# Mutating an antibody Fv against a gp53-like domain

The site on this gp53-like domain-containing protein from Phascolarctobacterium faecium poses a mixed chemical problem. Its strands and loops place hydrophobic side chains among polar groups and charges of both signs, so a binder has to cover the former while finding partners for the latter. All structures and binding effects here are computed, not measured.

Target sequence: MVYKQWGYGNSESTQTFPIKFTNSVIGIYGSKRAINYEYTFAATSITNTNFFMSTRNAEGNSRVIACNWLAIGQ

Starting Fv: VH: QVQLVQSGAEVKKPGSSVKVSCRASGGNINNLAISWVRQAPGQGLEWMGGIQVVSGRTHYAQKFQGRVTITADASTSTAYMELSSLRSEDTAVYYCARQSVFPSDDEGEYRQALEYWGQGTLVTVSS VL: AIRMTQSPSSVSASVGDRVTITCRASQSIDDELAWYQQKPGKAPKLLIYSASSLLSGVPSRFSGSGSGTDFTLTISSLQPEDFATYYCQQSYSDPYTFGPGTKVDIK

Co-folded model of the target and the binder:
Amino acid sequence: MVYKQWGYGNSESTQTFPIKFTNSVIGIYGSKRAINYEYTFAATSITNTNFFMSTRNAEGNSRVIACNWLAIGQ
Amino acid sequence: QVQLVQSGAEVKKPGSSVKVSCRASGGNINNLAISWVRQAPGQGLEWMGGIQVVSGRTHYAQKFQGRVTITADASTSTAYMELSSLRSEDTAVYYCARQSVFPSDDEGEYRQALEYWGQGTLVTVSS
Amino acid sequence: AIRMTQSPSSVSASVGDRVTITCRASQSIDDELAWYQQKPGKAPKLLIYSASSLLSGVPSRFSGSGSGTDFTLTISSLQPEDFATYYCQQSYSDPYTFGPGTKVDIK
């Protein structure tokens, strides 16, 4: 059974799922809540309870940007 | 009540290495980012590098690339800076500092600055 | 790397004087500039972030202005406790370089 969870938070920090996924996280998708075309959303260090939300540019710089995210898993 | 506590002063010989620790307490571990800044006697501040403690991502000033290694232990909220092949010009006070983020006029974007600083660790390199 | 310069390198002033310190970046850094105060034997202390935003608890006699490449820190009425060295730092692009510092001496 596939579940959807979502949140809002600042990048360059850990985001916690409202409810633990019991099997695995299939994917995490996000968008920035800012007009900033240089920095790209990524989710890393994914567990059944949380993930690290990052926004980086091509030069490797990080910036804190407010983001919405959606997680899909089982 | 964010605090950064560094390891004590060290005296080293040329050619050796030093590893300075910086333990963070208070604040949110989820966004813990630590910079290392040094200051030679009578000189200005020099940014060396930094680490995001949770992700482990590091970045270094080119001057120190190859000689400095910055690491972290997320379970203890501790960052480390190791400088190798020490020379007398490496004699300095080494600070760790924690980044804070601040809202900007642009909704959803933040600015950063080093708000919290450790007490400094004097490293003396002499023969 | 973005080079940061400061002017003057030092200044002597009397209590009550207006002191202005300038910082220049080698390229535009938008408003991503911070100002720090450092007293002898102490760690630096953040005063201003985002070029002009005063950190909570910092006296209102401190102010900052500028964007792009040219920035200023102003102390509107110098106090004895303002004897220190002042540094700017850009946070636009790593490496996050500091300016060379400006020493403020009180006559």
């Amino acid at each position: 059974m596939v579940y959807k969870q979502w949140g809002y938070g600042n990048s360059e920090s850990t985001q916690t799922f409202p409810i633990k996924f019991t099997n695995s996280v299939i994917g995490i998708y996000g968008s920035k809540r800012a007009i900033n075309y240089e920095y790209t959303f990524a989710a890393t260090s994914i567990t059944n309870t949380n993930f690290f939300m990052s926004t980086r540019n091509a030069e490797g710089n990080s910036r804190v940007i407010a983001c919405n995210w959606l997680a899909i898993g089982q | 009540q964010v605090q950064l506590v560094q390891s004590g002063a060290e005296v080293k010989k040329p050619g050796s290495s030093v590893k300075v620790s910086c333990r963070a307490s208070g604040g949110n571990i989820n966004n813990l980012a630590i910079s290392w800044v040094r200051q030679a006697p009578g000189q200005g501040l020099e940014w060396m590098g930094g680490i995001q403690v949770v992700s482990g991502r590091t970045h270094y000033a080119q001057k120190f690339q190859g000689r400095v290694t910055i690491t972290a232990d997320a379970s203890t909220s501790t960052a480390y800076m190791e400088l190798s092949s020490l020379r007398s010009e490496d004699t300095a006070v080494y600070y760790c500092a924690r980044q804070s983020v601040f809202p900007s006029d642009d909704e959803g974007e933040y600015r950063q600055a080093l708000e919290y600083w450790g007490q400094g660790t004097l490293v003396t390199v002499s023969s | 790397a973005i080079r940061m310069t400061q002017s003057p390198s030092s200044v002597s002033a009397s209590v009550g004087d207006r002191v202005t310190i300038t910082c220049r970046a080698s390229q535009s850094i938008d408003d991503e500039l911070a100002w720090y105060q450092q007293k002898p034997g102490k760690a630096p202390k953040l005063l201003i972030y985002s070029a002009s935003s005063l950190l909570s608890g910092v006296p209102s006699r401190f102010s900052g202005s500028g964007s792009g490449t040219d920035f200023t820190l102003t102390i509107s009425s110098l106090q004895p406790e303002d004897f220190a060295t002042y540094y700017c730092q850009q946070s636009y692009s790593d490496p996050y370089t500091f300016g060379p510092g400006t020493k403020v001496d009180i006559k």

Numbering is sequential along each chain rather than by an antibody scheme. Binder residues are marked heavy or light, and the baseline is the best design so far.

At the start, heavy Q52 and S55 rest against target F52. In CDR-H3, heavy V101 and Y110 cover target V64, while heavy G108 pairs its backbone with that of target A66. Light E32 forms a salt bridge with target R63.

## 1. Heavy R57T

In our computational screen, heavy R57T is predicted to leave binding about unchanged. The CDR-H2 arginine forms a salt bridge with target E12 and a hydrogen bond with S54, but sits near the target's positive R56. Threonine makes no lasting contact, while heavy E109 picks up target N36. Relieved repulsion and the new contact may offset the losses. The baseline stays.

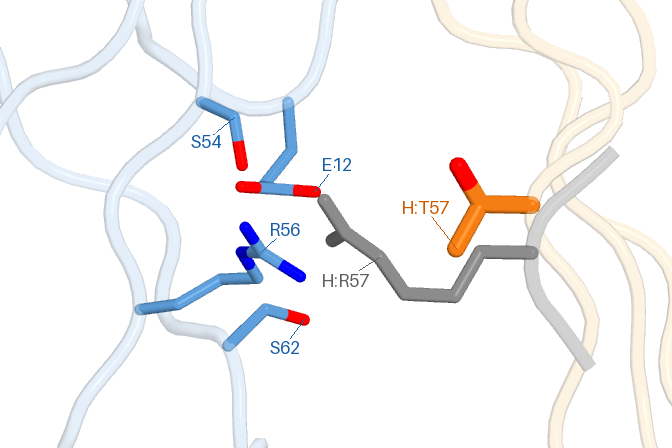
Heavy R57T near target E12, S54 and R56, with the old side chain gray, the new one orange and target residues blue. Each close-up shows one of several predicted models, with close polar atoms joined by dashes; the description keeps to bonds found in a majority of the models.

## 2. Heavy G108W

After heavy G108W, the predicted affinity is lower. Glycine in CDR-H3 makes a main-chain hydrogen bond with target A66, whereas the mutant cannot be placed reliably. So close a backbone approach may leave no room for an indole. Glycine stays.

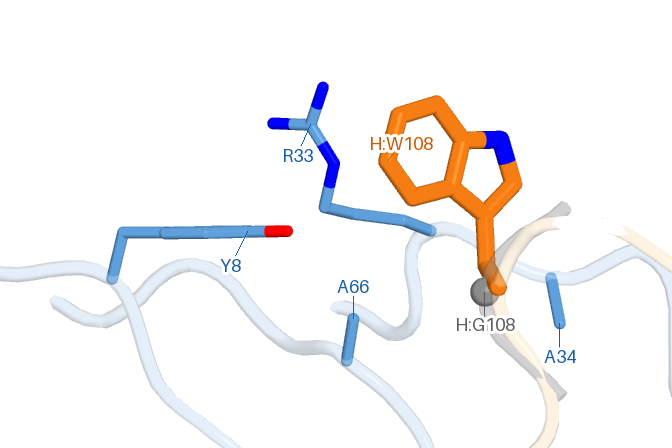
Heavy G108W beside target Y8, R33, A34 and A66.

## 3. Heavy G108K and light S93L

Computed against the baseline, heavy G108K with light S93L is negative for binding. The original residues hydrogen-bond to target A66 and N61, respectively; the mutant has no dependable pose. Crowding at heavy 108 would fit both lysine and tryptophan, but losing the CDR-L3 hydroxyl may also matter. Neither mutation is kept.

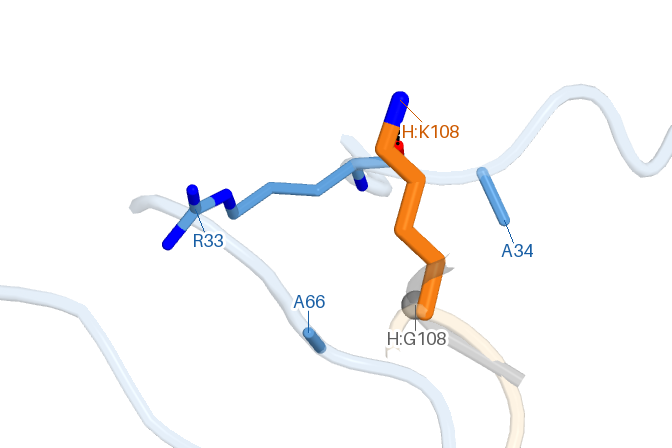
Heavy G108K beside target R33, A34 and A66.

## 4. Heavy D106N

The heavy D106N mutant is computationally classed as affinity-enhancing. The CDR-H3 aspartate has no stable partner, and asparagine only grazes target N36. Elsewhere, heavy E107 gains a salt bridge with target R33, heavy E109 bonds to target N36, and heavy Q52 to the target E12 backbone. Hydrogen bonds from heavy Y110 to target V64 and light S93 to target N61 disappear.

Removing a charge from this acidic loop may let its neighbours settle more favorably. The mutant becomes the baseline.

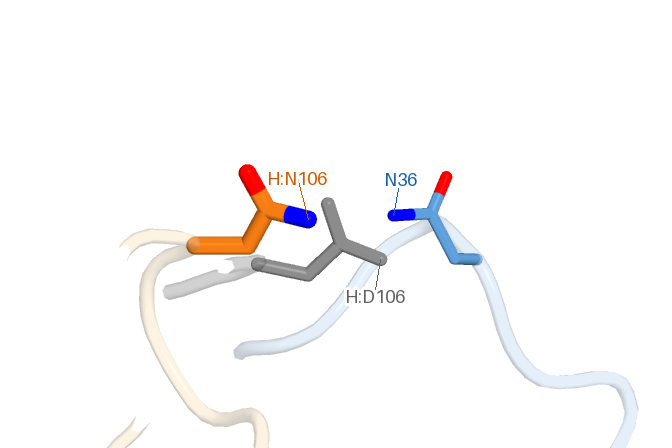
Heavy D106N near target N36.

## 5. Heavy N30K and N106Q

In simulations of the complex, the heavy N30K and N106Q variant is predicted to bind less favorably than the baseline. Lysine in CDR-H1 preserves the backbone bond and packing with target T14, and glutamine now hydrogen-bonds to target N36. These contacts do not explain the decline, and both mutations are dropped.

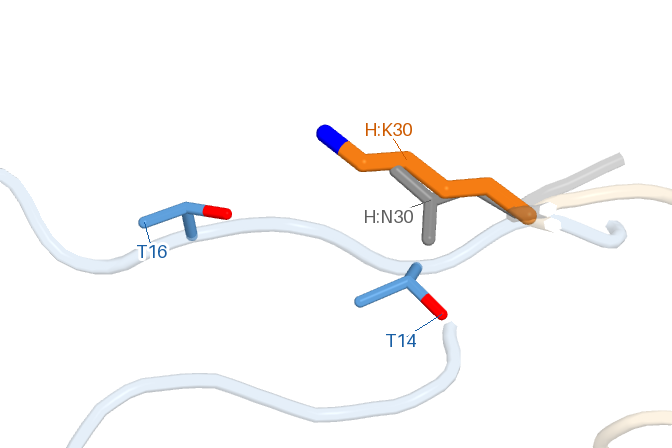
Heavy N30K near target T14 and T16.

## 6. Heavy N28D and V54P

Our screen predicts that heavy N28D with V54P strengthens binding. Heavy 28, in CDR-H1, has no regular target contact in either form, and proline in CDR-H2 lies against target F52 as valine does. Heavy Q52 shifts its hydrogen bond from the backbone of target E12 to the side chain. Proline may stiffen the loop usefully, but the pair's effects are not separated here. Both enter the baseline.

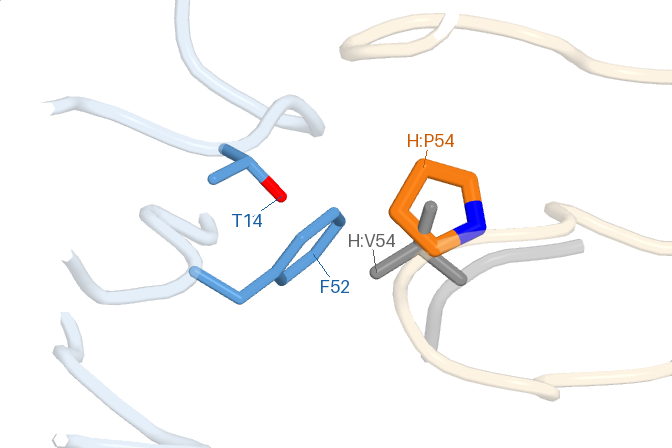
Heavy V54P beside target T14 and F52.

## 7. Heavy S55K and Y110E

After heavy S55K and Y110E, the expected affinity is much lower. In the baseline, the serine touches target F52, while the tyrosine hydrogen-bonds to target N10 and lies across N10 and V64. No credible pose emerges for the mutant. Either new charge could be costly beside a hydrophobic surface, and neither is kept.

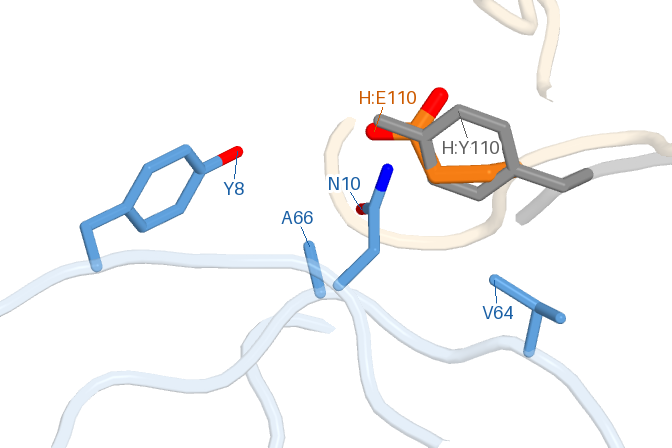
Heavy Y110E among target Y8, N10, V64 and A66.

## 8. Heavy Y110G and light Y92V

The computed outcome of heavy Y110G with light Y92V is negative for binding. Glycine makes a backbone bond with target V64 but gives up the tyrosine's side-chain contacts. Light 92 trades its bond to target R63 for backbone bonds with target S62 and contact with N61. The pose shifts, and heavy N30 leaves target T14 as CDR-H2 bonds to it. The new bonds apparently fail to repay the loss of the rings. The baseline stands.

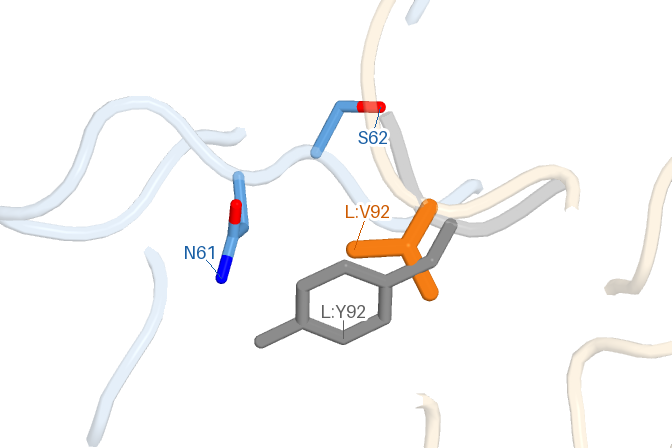
Light Y92V near target N61 and S62, with the old binder laid onto the new pose.

## 9. Heavy N30Q

For heavy N30Q, the predicted classification is affinity-reducing. Glutamine still touches target T14, but the backbone bond there is gone, as is the bond from heavy Q52 to target E12. Since the lysine-containing mutant also falls short, a longer side chain may fit this position poorly. Asparagine stays.

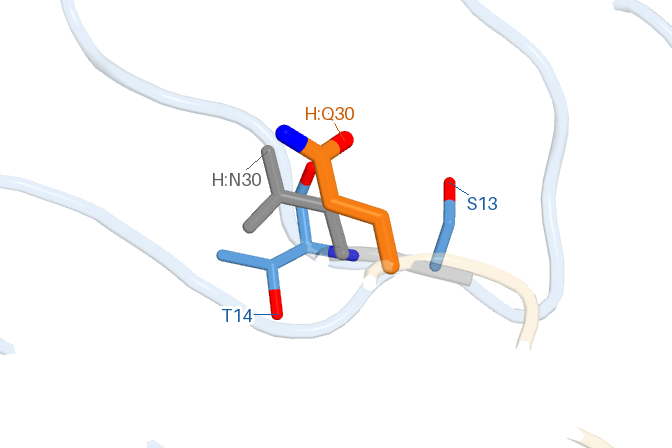
Heavy N30Q beside target S13 and T14.

## 10. Heavy P54R

From simulations, the heavy P54R variant is expected to bind less favorably than the baseline. Arginine maintains contact with target F52, but heavy Q52 again loses its bond to target E12. A long, flexible residue may support the loop less well than compact valine or proline. Proline is retained.

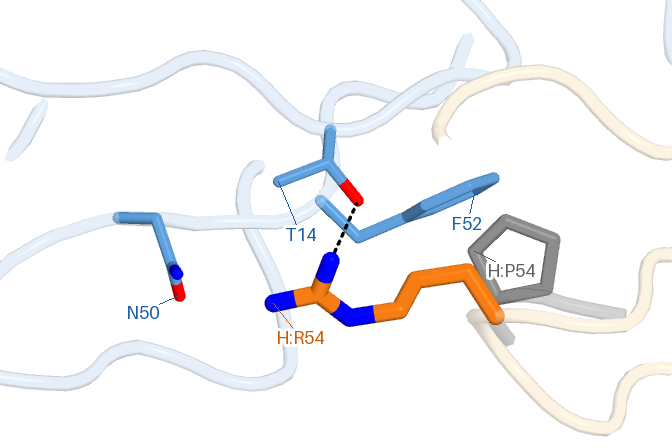
Heavy P54R near target T14, N50 and F52.

## 11. Heavy V101I

In the screen, heavy V101I is predicted to weaken binding. Both side chains meet target V64, but heavy Q52 comes away from target F52 in the mutant. The extra carbon may nudge an already snug CDR-H3 contact, with effects across the interface. Valine stays.

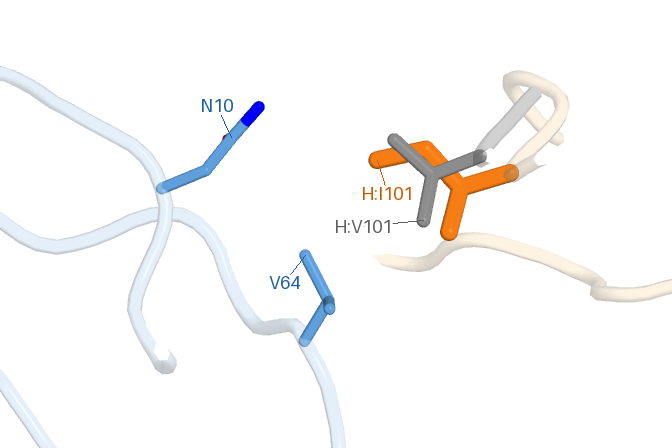
Heavy V101I beside target N10 and V64.

## 12. Heavy Q112R

After heavy Q112R, the modelled affinity is higher. Glutamine has no persistent partner, whereas arginine reaches from CDR-H3 to hydrogen-bond with the backbone and side chain of target S62 and lie against V64. Its aliphatic stem and donor-rich tip plausibly suit this mixed patch.

Heavy R57 also gains contacts with target T44 and F52. Heavy N30 releases target T14 and heavy Q52 releases target E12, so those contacts are evidently dispensable here. This is the new baseline.

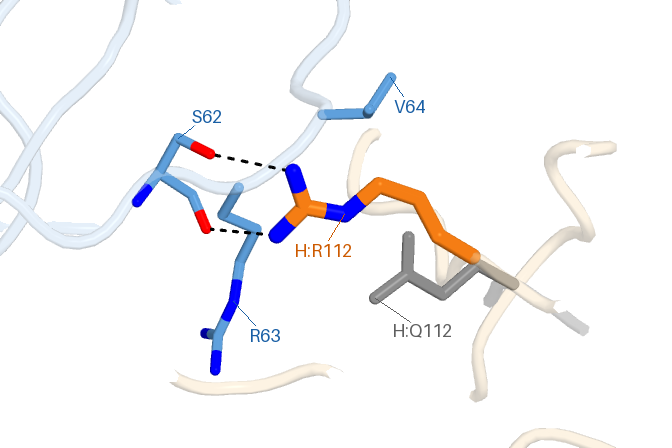
Heavy Q112R beside target S62, R63 and V64.

## 13. Heavy Y110H and light Y92S

Computed against the baseline, heavy Y110H with light Y92S is negative for binding. Histidine keeps the contacts with target V64 and replaces packing against target N10 with a hydrogen bond. Light Y92 only skims the target, while serine makes backbone bonds with target S62. Heavy Q52 gains contacts along target E12 to T14, but heavy V101, heavy R57 and light S93 lose target V64, T44 and N61, respectively. Lost packing may outweigh the polar gains, though neither mutation is isolated. Both are dropped.

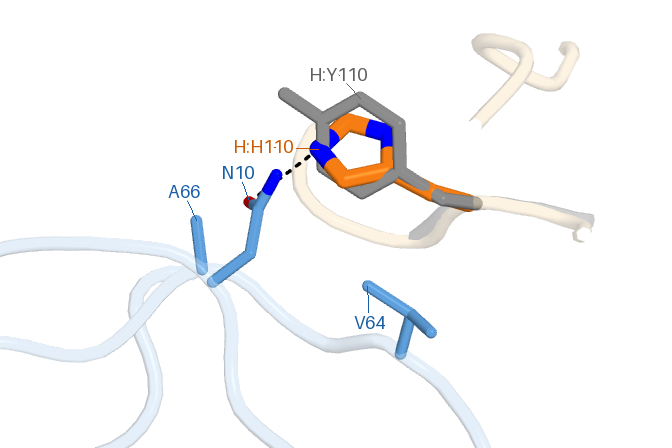
Heavy Y110H near target N10, V64 and A66.

## 14. Heavy V101Y

The heavy V101Y mutant is predicted to be strongly affinity-reducing. Tyrosine still meets target V64, and light Y92 gains contact with target N61, so the contacts alone do not account for the drop. A size limit would fit the series, with isoleucine worse than valine and tyrosine far worse. Valine stays.

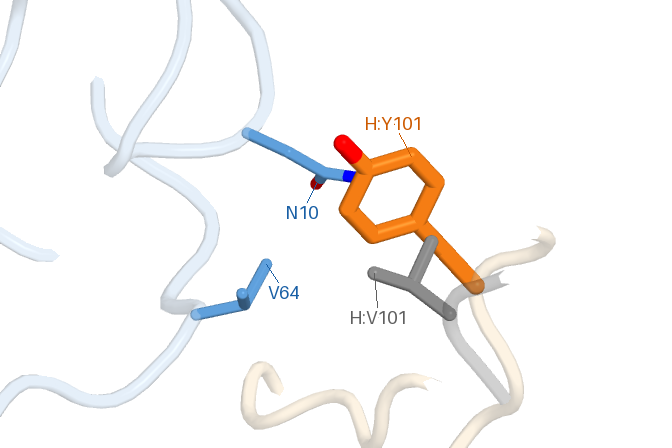
Heavy V101Y beside target N10 and V64.

## 15. Heavy Y110D

In simulations, the heavy Y110D variant is predicted to bind far less favorably than the baseline. Tyrosine covers target N10 and V64 and pairs with the V64 backbone; with aspartate, no trustworthy pose is found. Together with the mutants carrying glutamate, glycine or histidine here, this suggests a need for a broad, uncharged ring. Tyrosine is retained.

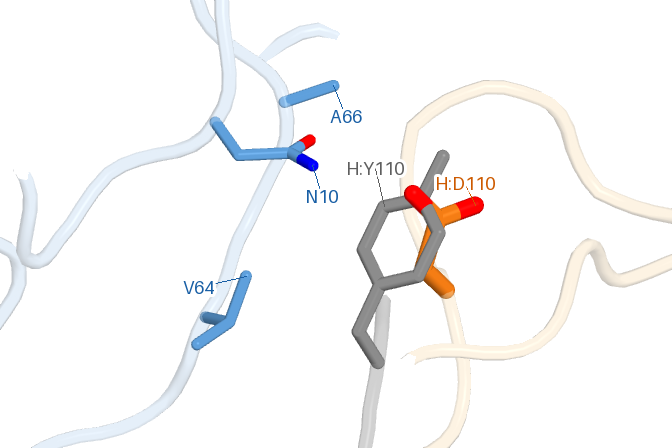
Heavy Y110D near target N10, V64 and A66.

## 16. Heavy D28N and R112Y

Our screen predicts that heavy D28N with R112Y greatly weakens binding. Heavy 28 remains without a partner. Tyrosine leans on target R63 and bonds to the V64 backbone, but lacks arginine's bonds to target S62. The pose shifts: heavy R57 leaves target T44 and F52 for R56, and heavy Y110 loses its backbone bond to target V64. The contacts point toward heavy 112 without proving it responsible. The baseline stands.

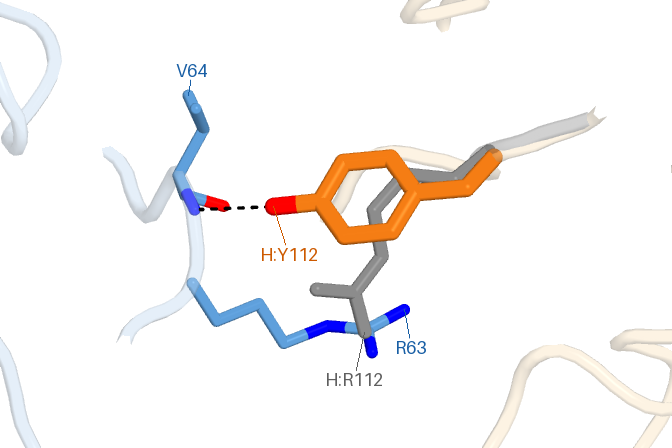
Heavy R112Y near target R63 and V64, with the old binder laid onto the new pose.

## 17. Heavy I29T

After heavy I29T, the predicted affinity is higher. Neither CDR-H1 residue holds a contact with the target, although heavy P54 now rests against target T14. An indirect adjustment of neighbouring loops is possible, but the cause is unclear. The mutation joins the baseline.

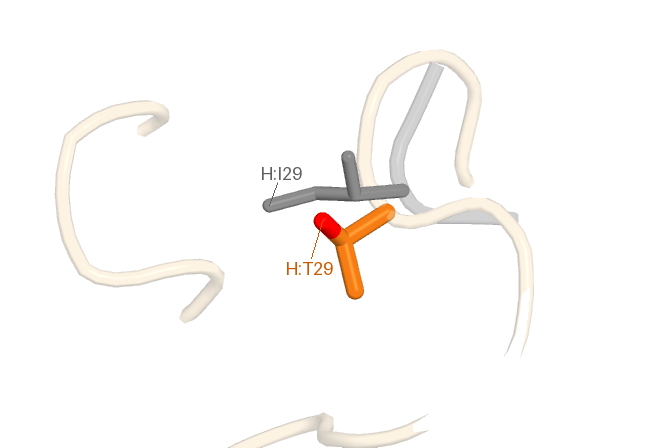
Heavy I29T, with no target residue close enough to draw.

## 18. Heavy D28N

Computed against the baseline, heavy D28N is about flat for binding. Neither residue engages the target steadily, and aspartate stays. Although the background differs, this suggests that heavy V54P drives the gain in mutant 6 and heavy R112Y the loss in mutant 16.

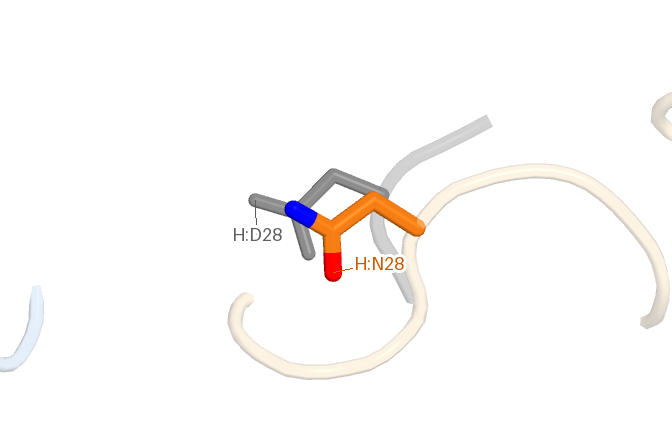
Heavy D28N, with no target residue near enough to show.

## The final design and what the target favors

The best design is mutant 17, carrying heavy N28D, I29T, V54P, D106N and Q112R. It is predicted to bind far better than the start, with moderate confidence in its modelled interface.

Final Fv: VH: QVQLVQSGAEVKKPGSSVKVSCRASGGDTNNLAISWVRQAPGQGLEWMGGIQVPSGRTHYAQKFQGRVTITADASTSTAYMELSSLRSEDTAVYYCARQSVFPSDNEGEYRRALEYWGQGTLVTVSS VL: AIRMTQSPSSVSASVGDRVTITCRASQSIDDELAWYQQKPGKAPKLLIYSASSLLSGVPSRFSGSGSGTDFTLTISSLQPEDFATYYCQQSYSDPYTFGPGTKVDIK

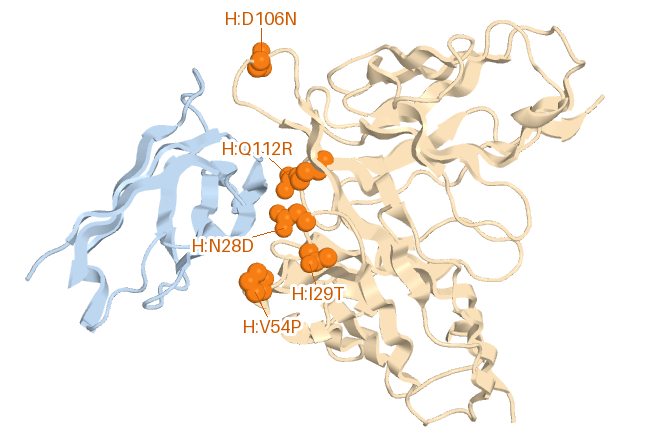
The final complex, with the target pale blue, the binder pale orange and side chains that differ from the start as orange spheres.

The predictions favor a CDR-H3 gathered around target V64: a compact valine at heavy 101, a tyrosine at heavy 110 that also covers target N10, and an arginine at heavy 112 that reaches target S62. They also favor glycine at heavy 108, against the target A66 backbone, and neutral asparagine over aspartate at heavy 106.

Around this core, heavy Q52, S55 and R57 cover target F52, while heavy N31 and P54 meet target T14. Acidic heavy E109, light D30 and light E32 pair with target R63. Proline at heavy 54 and threonine at heavy 29 appear helpful, perhaps through loop shape.

The predictions argue against added bulk at heavy 101 or 108, an acid at heavy 110, long side chains at heavy 30 or 54, and probably tyrosine at heavy 112. Extra hydrogen bonds alone are a poor guide, since several mutants gain them and are still predicted to bind less well.